Student: The target is the UPF0758 protein CT0611 from Chlorobaculum tepidum: MNLKVKGARDVFEYMKGRIPDETKEHLFVLFLSTKNQILRHETITIGTLTASLIHPREIFKAAIRESAHSIILVHNHPSGDVQPSNADKQVTSILKKAGDLLQIELLDHVIVGNNDWFSFRDHALL

The starting binder is a nanobody: QLQLVESGGGLVQAGGSLRLSCTASGSIYAMGWFRQGPGKEREFVAVIVGDVGMTYYVDSVKGRFTISRDNAKNTLYLQMNSLKSEDTAVYYCAARDYHWEYDYDHWGKGTRVTVSS

This is the structural model for those sequences.
């Protein structure tokens, strides 16, 4: 049975032990079913996040292939500071707009640190 | 039904300070301050989320405003320092529940802040 998630804390718990090298910044996408079950996750980038490295077409191609109802972005800050950067906000905006057009909602963007997380949705950025 | 009641608004000179309060009728996962200036759309100001109390601020208020929460009193605060005329607005307390199906669905009636030159 795939893990069912309700909000950002559940995403933080899911990502425990699933980040290959926590000293590097990773961006992941989680593909969700209509019942908010995680179908799978996929690594988008490794290294410093910039908007120019994000390809909405490739992300949503994968989402469609997975029959995803919605997606979640997750990335780690190796520093442990989970506050969003301007690049994080730009990436979120781009993928939000693409998801709205394709009717595959970006439910949240969760930045994970050592023992805490930041949710764009919970902080009114989504 | 969750109720949110703001207080602490008023008239203040530029450079001054005000402290807003919002008392909730029950415990809440996330709470925040939003504001609507004359002729403007409502905008996010600051939020505090979860048991840890993770905060975030709109850029225009960073370093000047501090959001905080007293969980024992179910009360949210906004300490507003170095106020500018641009901060003139009705300030609303808002809250949301944990699950993504919920948005900021609970709103107070607002408290008016006027910053005079």
């Amino acid at each position: 049975m795939n893990l069912k998630v309700k909000g950002a804390r559940d995403v933080f718990e899911y990502m425990k032990g699933r980040i290959p090298d926590e000293t590097k910044e990773h961006l992941f996408v989680l593909f969700l079913s209509t019942k908010n079950q995680i179908l799978r996750h996929e690594t988008i980038t490794i290294g410093t996040l910039t908007a120019s490295l994000i390809h909405p077409r490739e992300i949503f191609k994968a989402a469609i292939r997975e029959s995803a109802h919605s997606i979640i972005l997750v990335h780690n800050h190796p520093s442990g500071d989970v506050q969003p950067s301007n690049a994080d906000k730009q990436v979120t905006s781009i993928l939000k707009k693409a998801g709205d057009l394709l009717q595959i909602e970006l439910l949240d963007h969760v930045i994970v640190g050592n023992n805490d997380w930041f949710s764009f949705r919970d902080h009114a950025l989504l | 039904q969750l109720q949110l009641v703001e207080s602490g608004g008023g008239l203040v000179q530029a450079g001054g300070s005000l402290r807003l309060s919002c008392t909730a009728s029950g415990s809440i996962y996330a709470m925040g301050w939003f504001r609507q200036g004359p002729g403007k759309e409502r905008e996010f100001v600051a939020v505090i989320v979860g048991d840890v109390g993770m905060t975030y601020y709109v850029d225009s208020v960073k370093g000047r405003f501090t959001i905080s929460r007293d969980n024992a009193k179910n009360t949210l605060y906004l300490q507003m320092n170095s106020l500018k005329s641009e901060d003139t607005a009705v300030y609303y307390c808002a809250a949301r529940d944990y699950h993504w199906e919920y948005d900021y669905d609970h709103w107070g009636k607002g408290t008016r802040v006027t910053v005079s030159s």

Tutor: All structures and binding effects here are inferred by computation rather than observed.

Student: With each chain numbered sequentially, is the binder variant p.Tyr98Asp an improvement or a regression from the start?

Tutor: A large predicted regression. Tyr98, in the binder's CDR3 loop, lies against target Lys6, Gly7 and Arg9, and hydrogen-bonds to Asp10 and the backbone of Gly7, Arg9 and Asp10. With aspartate, no reliable bound arrangement emerges. Losing the ring and placing a negative charge near target Asp10 may both contribute.

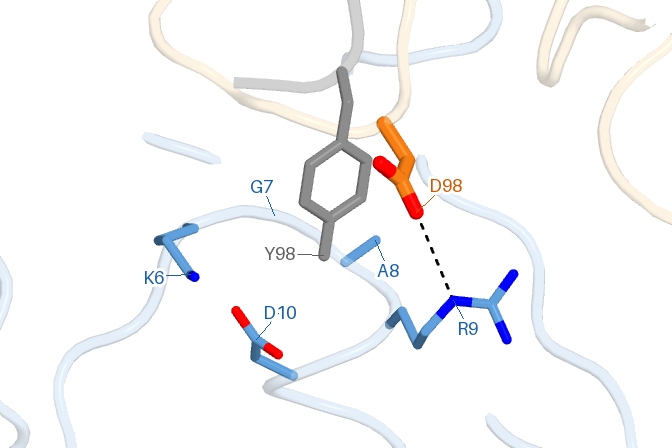
Binder replacement p.Tyr98Asp, with the old side chain gray, the new one orange and target Lys6 through Asp10 blue. These views use one predicted model apiece and draw its polar contacts as dashes; only those that persist from model to model count as bonds in the text.

Student: Would p.Asp103Lys be considered an affinity-maturing change?

Tutor: No, it sharply erodes predicted affinity. Binder Asp103, also in CDR3, has no stable target contact in the starting design, yet lysine leaves the docking uncertain. Target Arg121 is nearby, so the charge reversal may introduce repulsion.

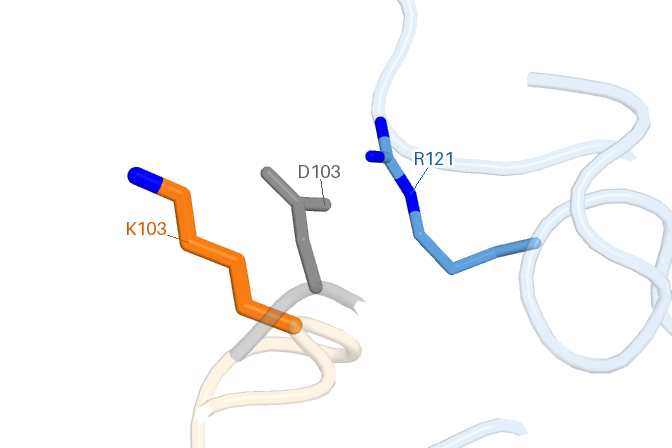
Binder replacement p.Asp103Lys, shown with target Arg121.

Student: Does p.Val52Gln hurt binding?

Tutor: Yes, modelled binding suffers badly. Val52, in the binder's CDR2 loop, makes no consistent contact with the target at this stage, and the glutamine variant cannot be placed with confidence. The contacts do not explain this loss.

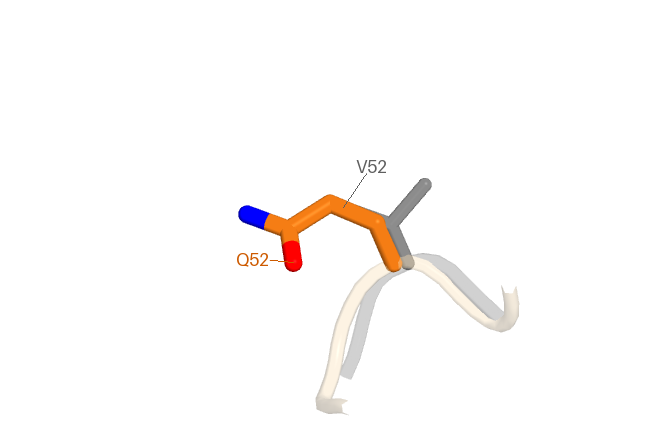
Binder replacement p.Val52Gln, with the old binder superimposed on the new pose.

Student: Would p.Tyr98Met be a gain or a loss for binding?

Tutor: A large computed loss. Methionine still touches target Arg9, but gives up tyrosine's hydrogen bonds and its packing against Lys6 and Gly7. Elsewhere, binder Arg96 and Trp100 gain contacts while Tyr29 and Met54 lose some. A flexible hydrophobic chain seems a poor substitute for a hydroxyl-bearing ring at this polar patch.

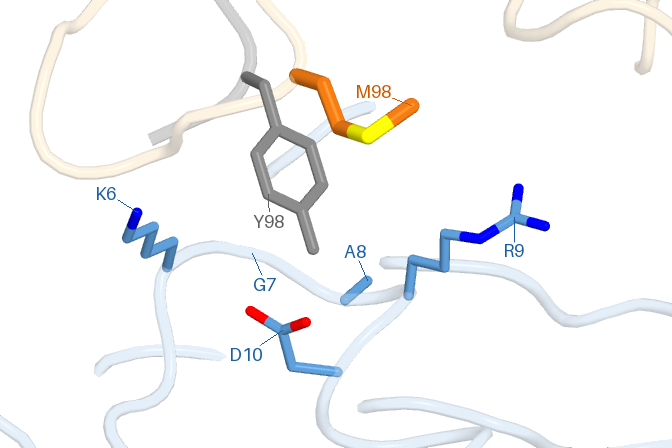
Binder replacement p.Tyr98Met, shown with target Lys6 through Asp10.

Student: Is binding preserved in the p.Tyr104Glu variant?

Tutor: No, it is predicted to fall steeply. Tyr104, late in the binder's CDR3, hydrogen-bonds to the backbone of target Asp122 and rests against Ala124. The glutamate variant yields no dependable complex, plausibly because it removes the ring and brings an acid toward the acidic Asp122.

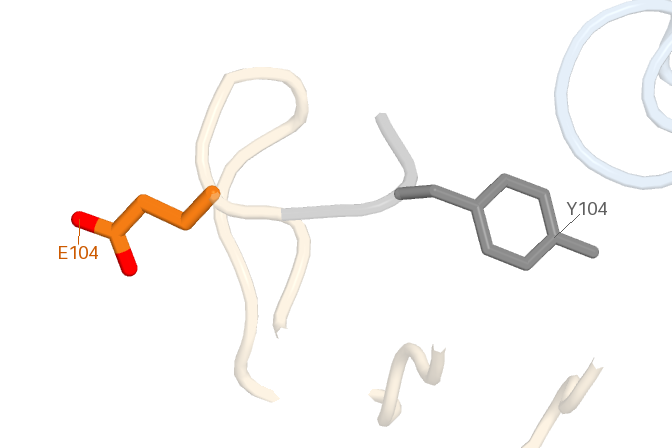
Binder replacement p.Tyr104Glu, with the old binder overlaid on the new pose.

Student: In terms of binding, is p.Val49Thr an improvement or a regression?

Tutor: A slight predicted improvement, and it becomes the baseline. At this CDR2 position, valine and threonine both sit against target Asp122 and His123. Threonine keeps the branched shape and adds a hydroxyl, which may suit those polar neighbours. The new contacts arise farther along the loop: binder Asp51 forms a salt bridge with target Arg9 and touches Trp117, while binder Val52 meets target Asp116. The loop may be settling a little differently.

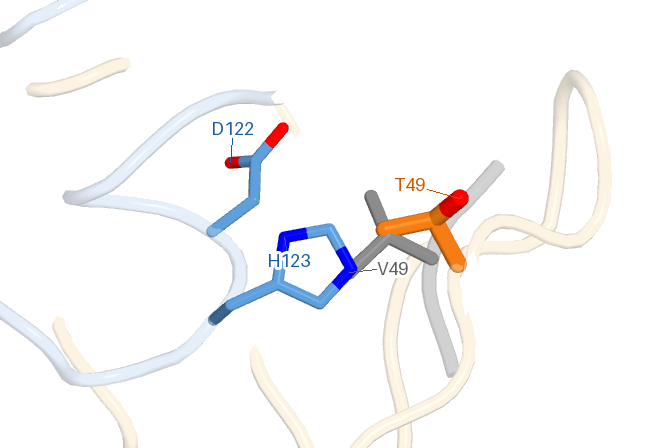
Binder replacement p.Val49Thr, shown with target Asp122 and His123.

Student: On that baseline, does p.Val47Thr mature affinity?

Tutor: Yes, computed affinity rises, and the replacement is carried forward. Binder Val47, at the start of CDR2, leans on His123 in a target helix. Threonine keeps that packing and adds a hydrogen bond to the histidine, although the backbone of binder Met54 loses its own bond to it. The likely benefit is a polar partner for His123 with almost no change in bulk.

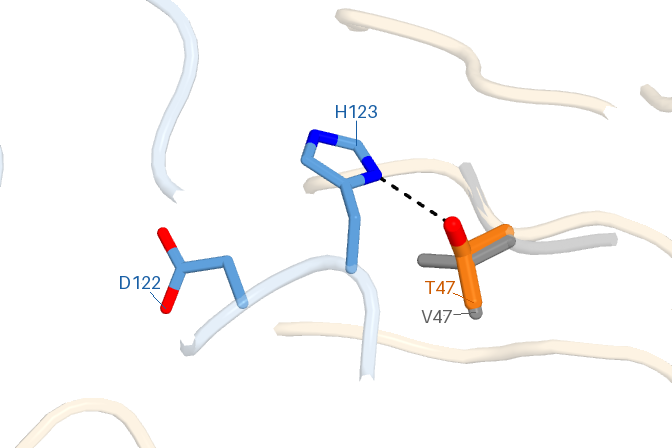
Binder replacement p.Val47Thr, shown with target Asp122 and His123.

Student: Does p.Trp100His hurt binding?

Tutor: Yes, severely, according to the prediction. Trp100, in the binder's CDR3, nestles among target Val5, Lys6, Gly7, Val11, Ile72, Leu107, Asp108 and Arg121. It hydrogen-bonds to Asp108, and its backbone bonds to Arg121 and to the backbone of Lys6. Histidine holds no lasting contact. Binder Tyr102 instead meets target Gly7, Asp108 and Arg121, while binder Phe44 and Met54 lose some packing. The smaller, more polar ring apparently cannot anchor the loop in this pocket.

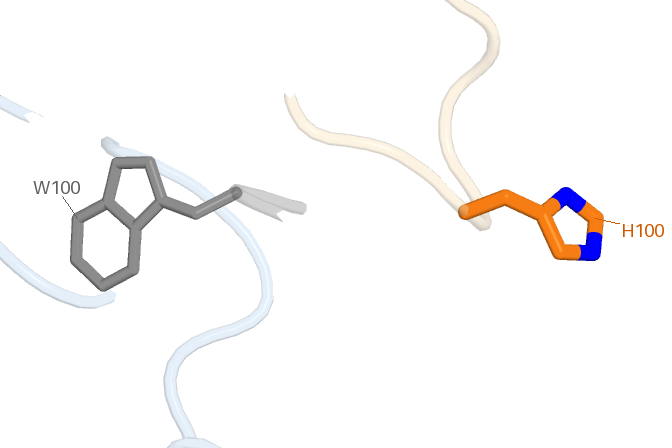
Binder replacement p.Trp100His, with the old binder superimposed on the new pose.

Student: Would p.Tyr98His be a gain or a loss?

Tutor: A loss in predicted binding. Histidine only grazes target Lys6 and Gly7, without tyrosine's hydrogen bonds to Gly7, Arg9 and Asp10. Binder Arg96 gains contacts with target Arg121 and Asp122, but the baseline's salt bridges from binder Asp51 to target Arg9 and from binder Asp103 to target Arg121 disappear. An aromatic ring alone seems insufficient, so tyrosine's reach and hydroxyl probably matter.

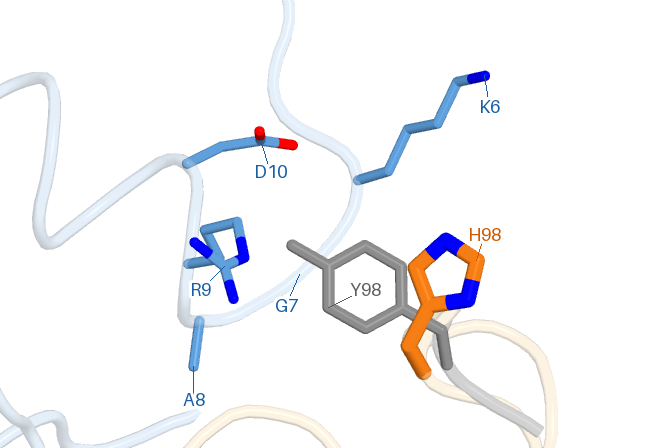
Binder replacement p.Tyr98His, shown with target Lys6 through Asp10.

Student: Is binding preserved with p.Trp100Val?

Tutor: No, it is expected to be greatly reduced. Tryptophan spans the pocket around target Lys6, Ile72 and Asp108, whereas the valine variant has no trustworthy placement on the target. A short hydrophobic branch presumably leaves much of that space empty, and it cannot hydrogen-bond to Asp108.

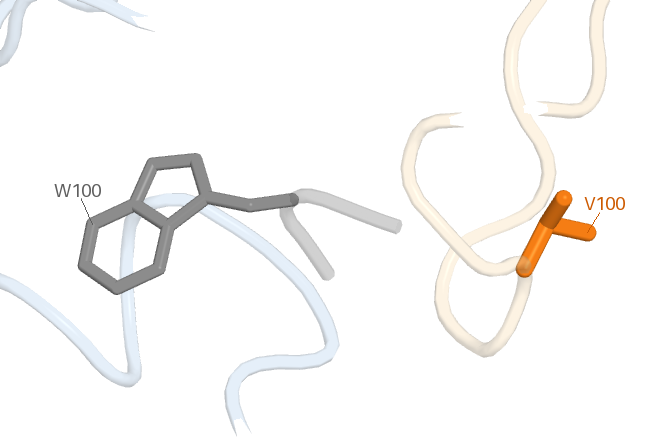
Binder replacement p.Trp100Val, with the old binder overlaid on the new pose.

Student: Is p.Trp100Tyr an improvement or a regression over the baseline?

Tutor: An improvement in modelled binding, so it joins the two threonines. Tyrosine retains the hydrogen bonds to target Lys6, Asp108 and Arg121, and still fits against Lys6, Gly7, Ile72, Asp108 and Arg121. In this model it gives up tryptophan's contacts with Val5, Val11 and Leu107, but adds a hydrogen bond to the backbone of Ala8, at the start of a target helix. Its ring seems large enough to occupy the pocket, while its hydroxyl may better satisfy the polar groups inside.

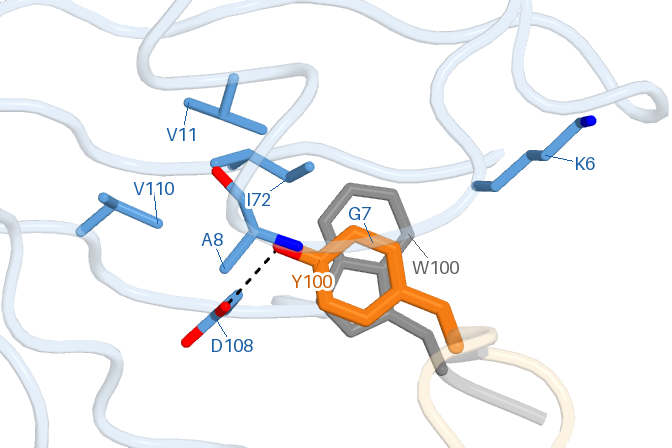
Binder replacement p.Trp100Tyr, shown with target Lys6, Gly7, Ala8, Val11, Ile72, Asp108 and Val110.

Student: Would p.His99Gly count as affinity-maturing?

Tutor: Yes, it is predicted to mature affinity, and it enters the baseline. Binder His99, between the tyrosines at 98 and 100, rests against target Lys6. Glycine merely brushes Lys6 and Gly7, while binder Arg96 gains packing against target Asp122. These contacts explain little by themselves. Glycine's backbone freedom may help the flanking rings settle, or removing histidine may relieve crowding.

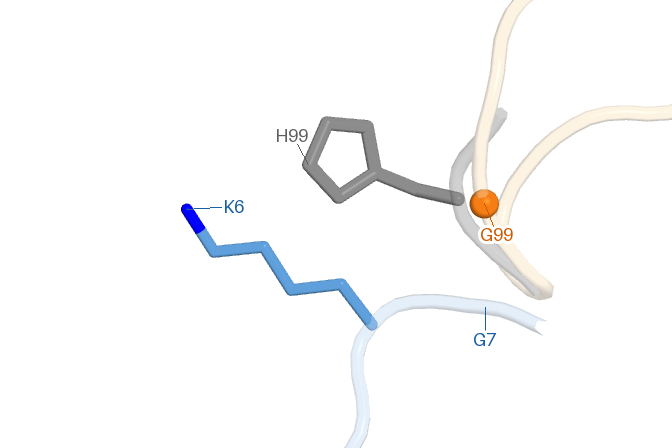
Binder replacement p.His99Gly, shown with target Lys6 and Gly7.

Student: Does p.Thr47Gln hurt binding?

Tutor: Yes, computed binding is far worse, so threonine stays. Binder Thr47 both touches and hydrogen-bonds to target His123, while glutamine gives no convincing docked structure. Glutamine can form hydrogen bonds too, so polarity is apparently not enough. Since valine and threonine are both accommodated, the site probably needs a compact side chain.

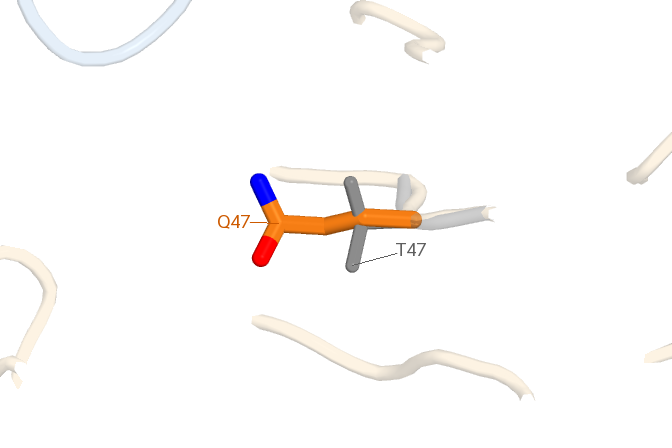
Binder replacement p.Thr47Gln, with the old binder superimposed on the new pose.

Student: Would p.Tyr100Thr be a gain or a loss for binding?

Tutor: A predicted loss. Threonine keeps the binder's backbone hydrogen bonds to target Lys6 and Arg121 and touches Leu107. It loses tyrosine's bonds to Ala8 and Asp108, along with the ring's broad packing, which in this baseline includes Val5. Binder Arg96 gains contacts with target Arg121, but binder Val52, Tyr98 and Tyr104 each lose some contact. Backbone pairing evidently can persist without the ring, yet seems unable to compensate for it.

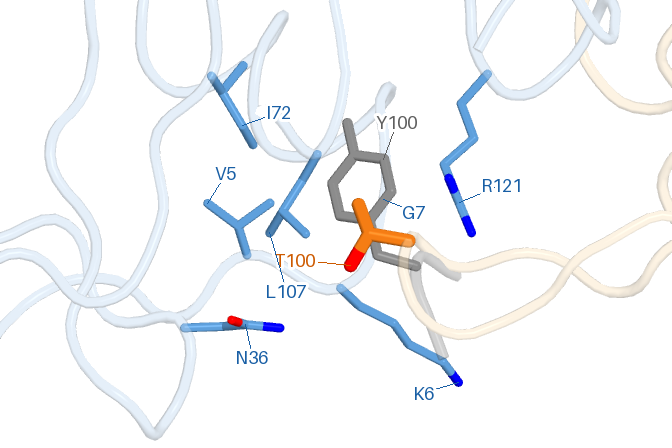
Binder replacement p.Tyr100Thr, shown with target Val5, Lys6, Gly7, Asn36, Ile72, Leu107 and Arg121.

Student: Which design comes out best overall?

Tutor: The one carrying p.Val47Thr + p.Val49Thr + p.His99Gly + p.Trp100Tyr. Its predicted binding is far better than the starting design's, and its interface is modelled with confidence.

Its sequence is: QLQLVESGGGLVQAGGSLRLSCTASGSIYAMGWFRQGPGKEREFVATITGDVGMTYYVDSVKGRFTISRDNAKNTLYLQMNSLKSEDTAVYYCAARDYGYEYDYDHWGKGTRVTVSS

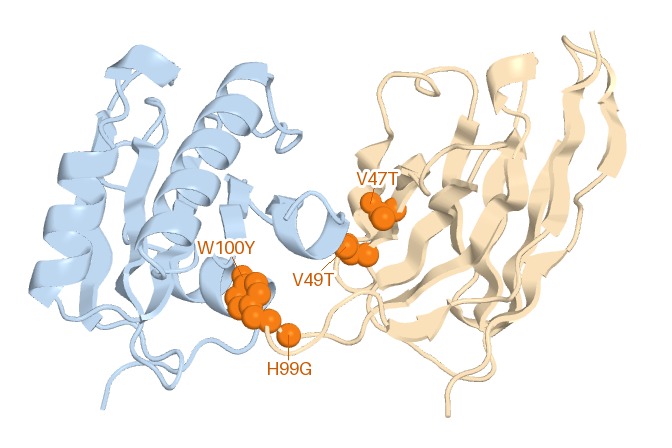
The whole final complex, with the target pale blue, the binder pale orange and the side chains that differ from the start as orange spheres.

Student: What does this target want from a binder?

Tutor: The predictions favor a CDR3 with tyrosines at 98 and 100 and glycine between them. Tyr98 lies along the target's Lys6 to Asp10 stretch, while Tyr100 fills the pocket by Ile72 and hydrogen-bonds to Ala8 and Asp108. They also favor compact, polar threonine at binder 47 and, more weakly, at 49, beside target His123.

Around these, binder Tyr29, Arg96 and Tyr104 engage target Asp122, and binder Met54 and Tyr56 cover target Phe118 and His123, though only Tyr104 is varied among them. Binder Asp51 and Asp103 pair with target Arg9 and Arg121, respectively.

On the binder, the predictions argue against side chains smaller than tyrosine at 98 or 100, acids at 98 or 104, lysine at 103, and glutamine at 47 or, for unclear reasons, at 52. Overall, they favor side chains that match the available space while offering the target a hydrogen bond.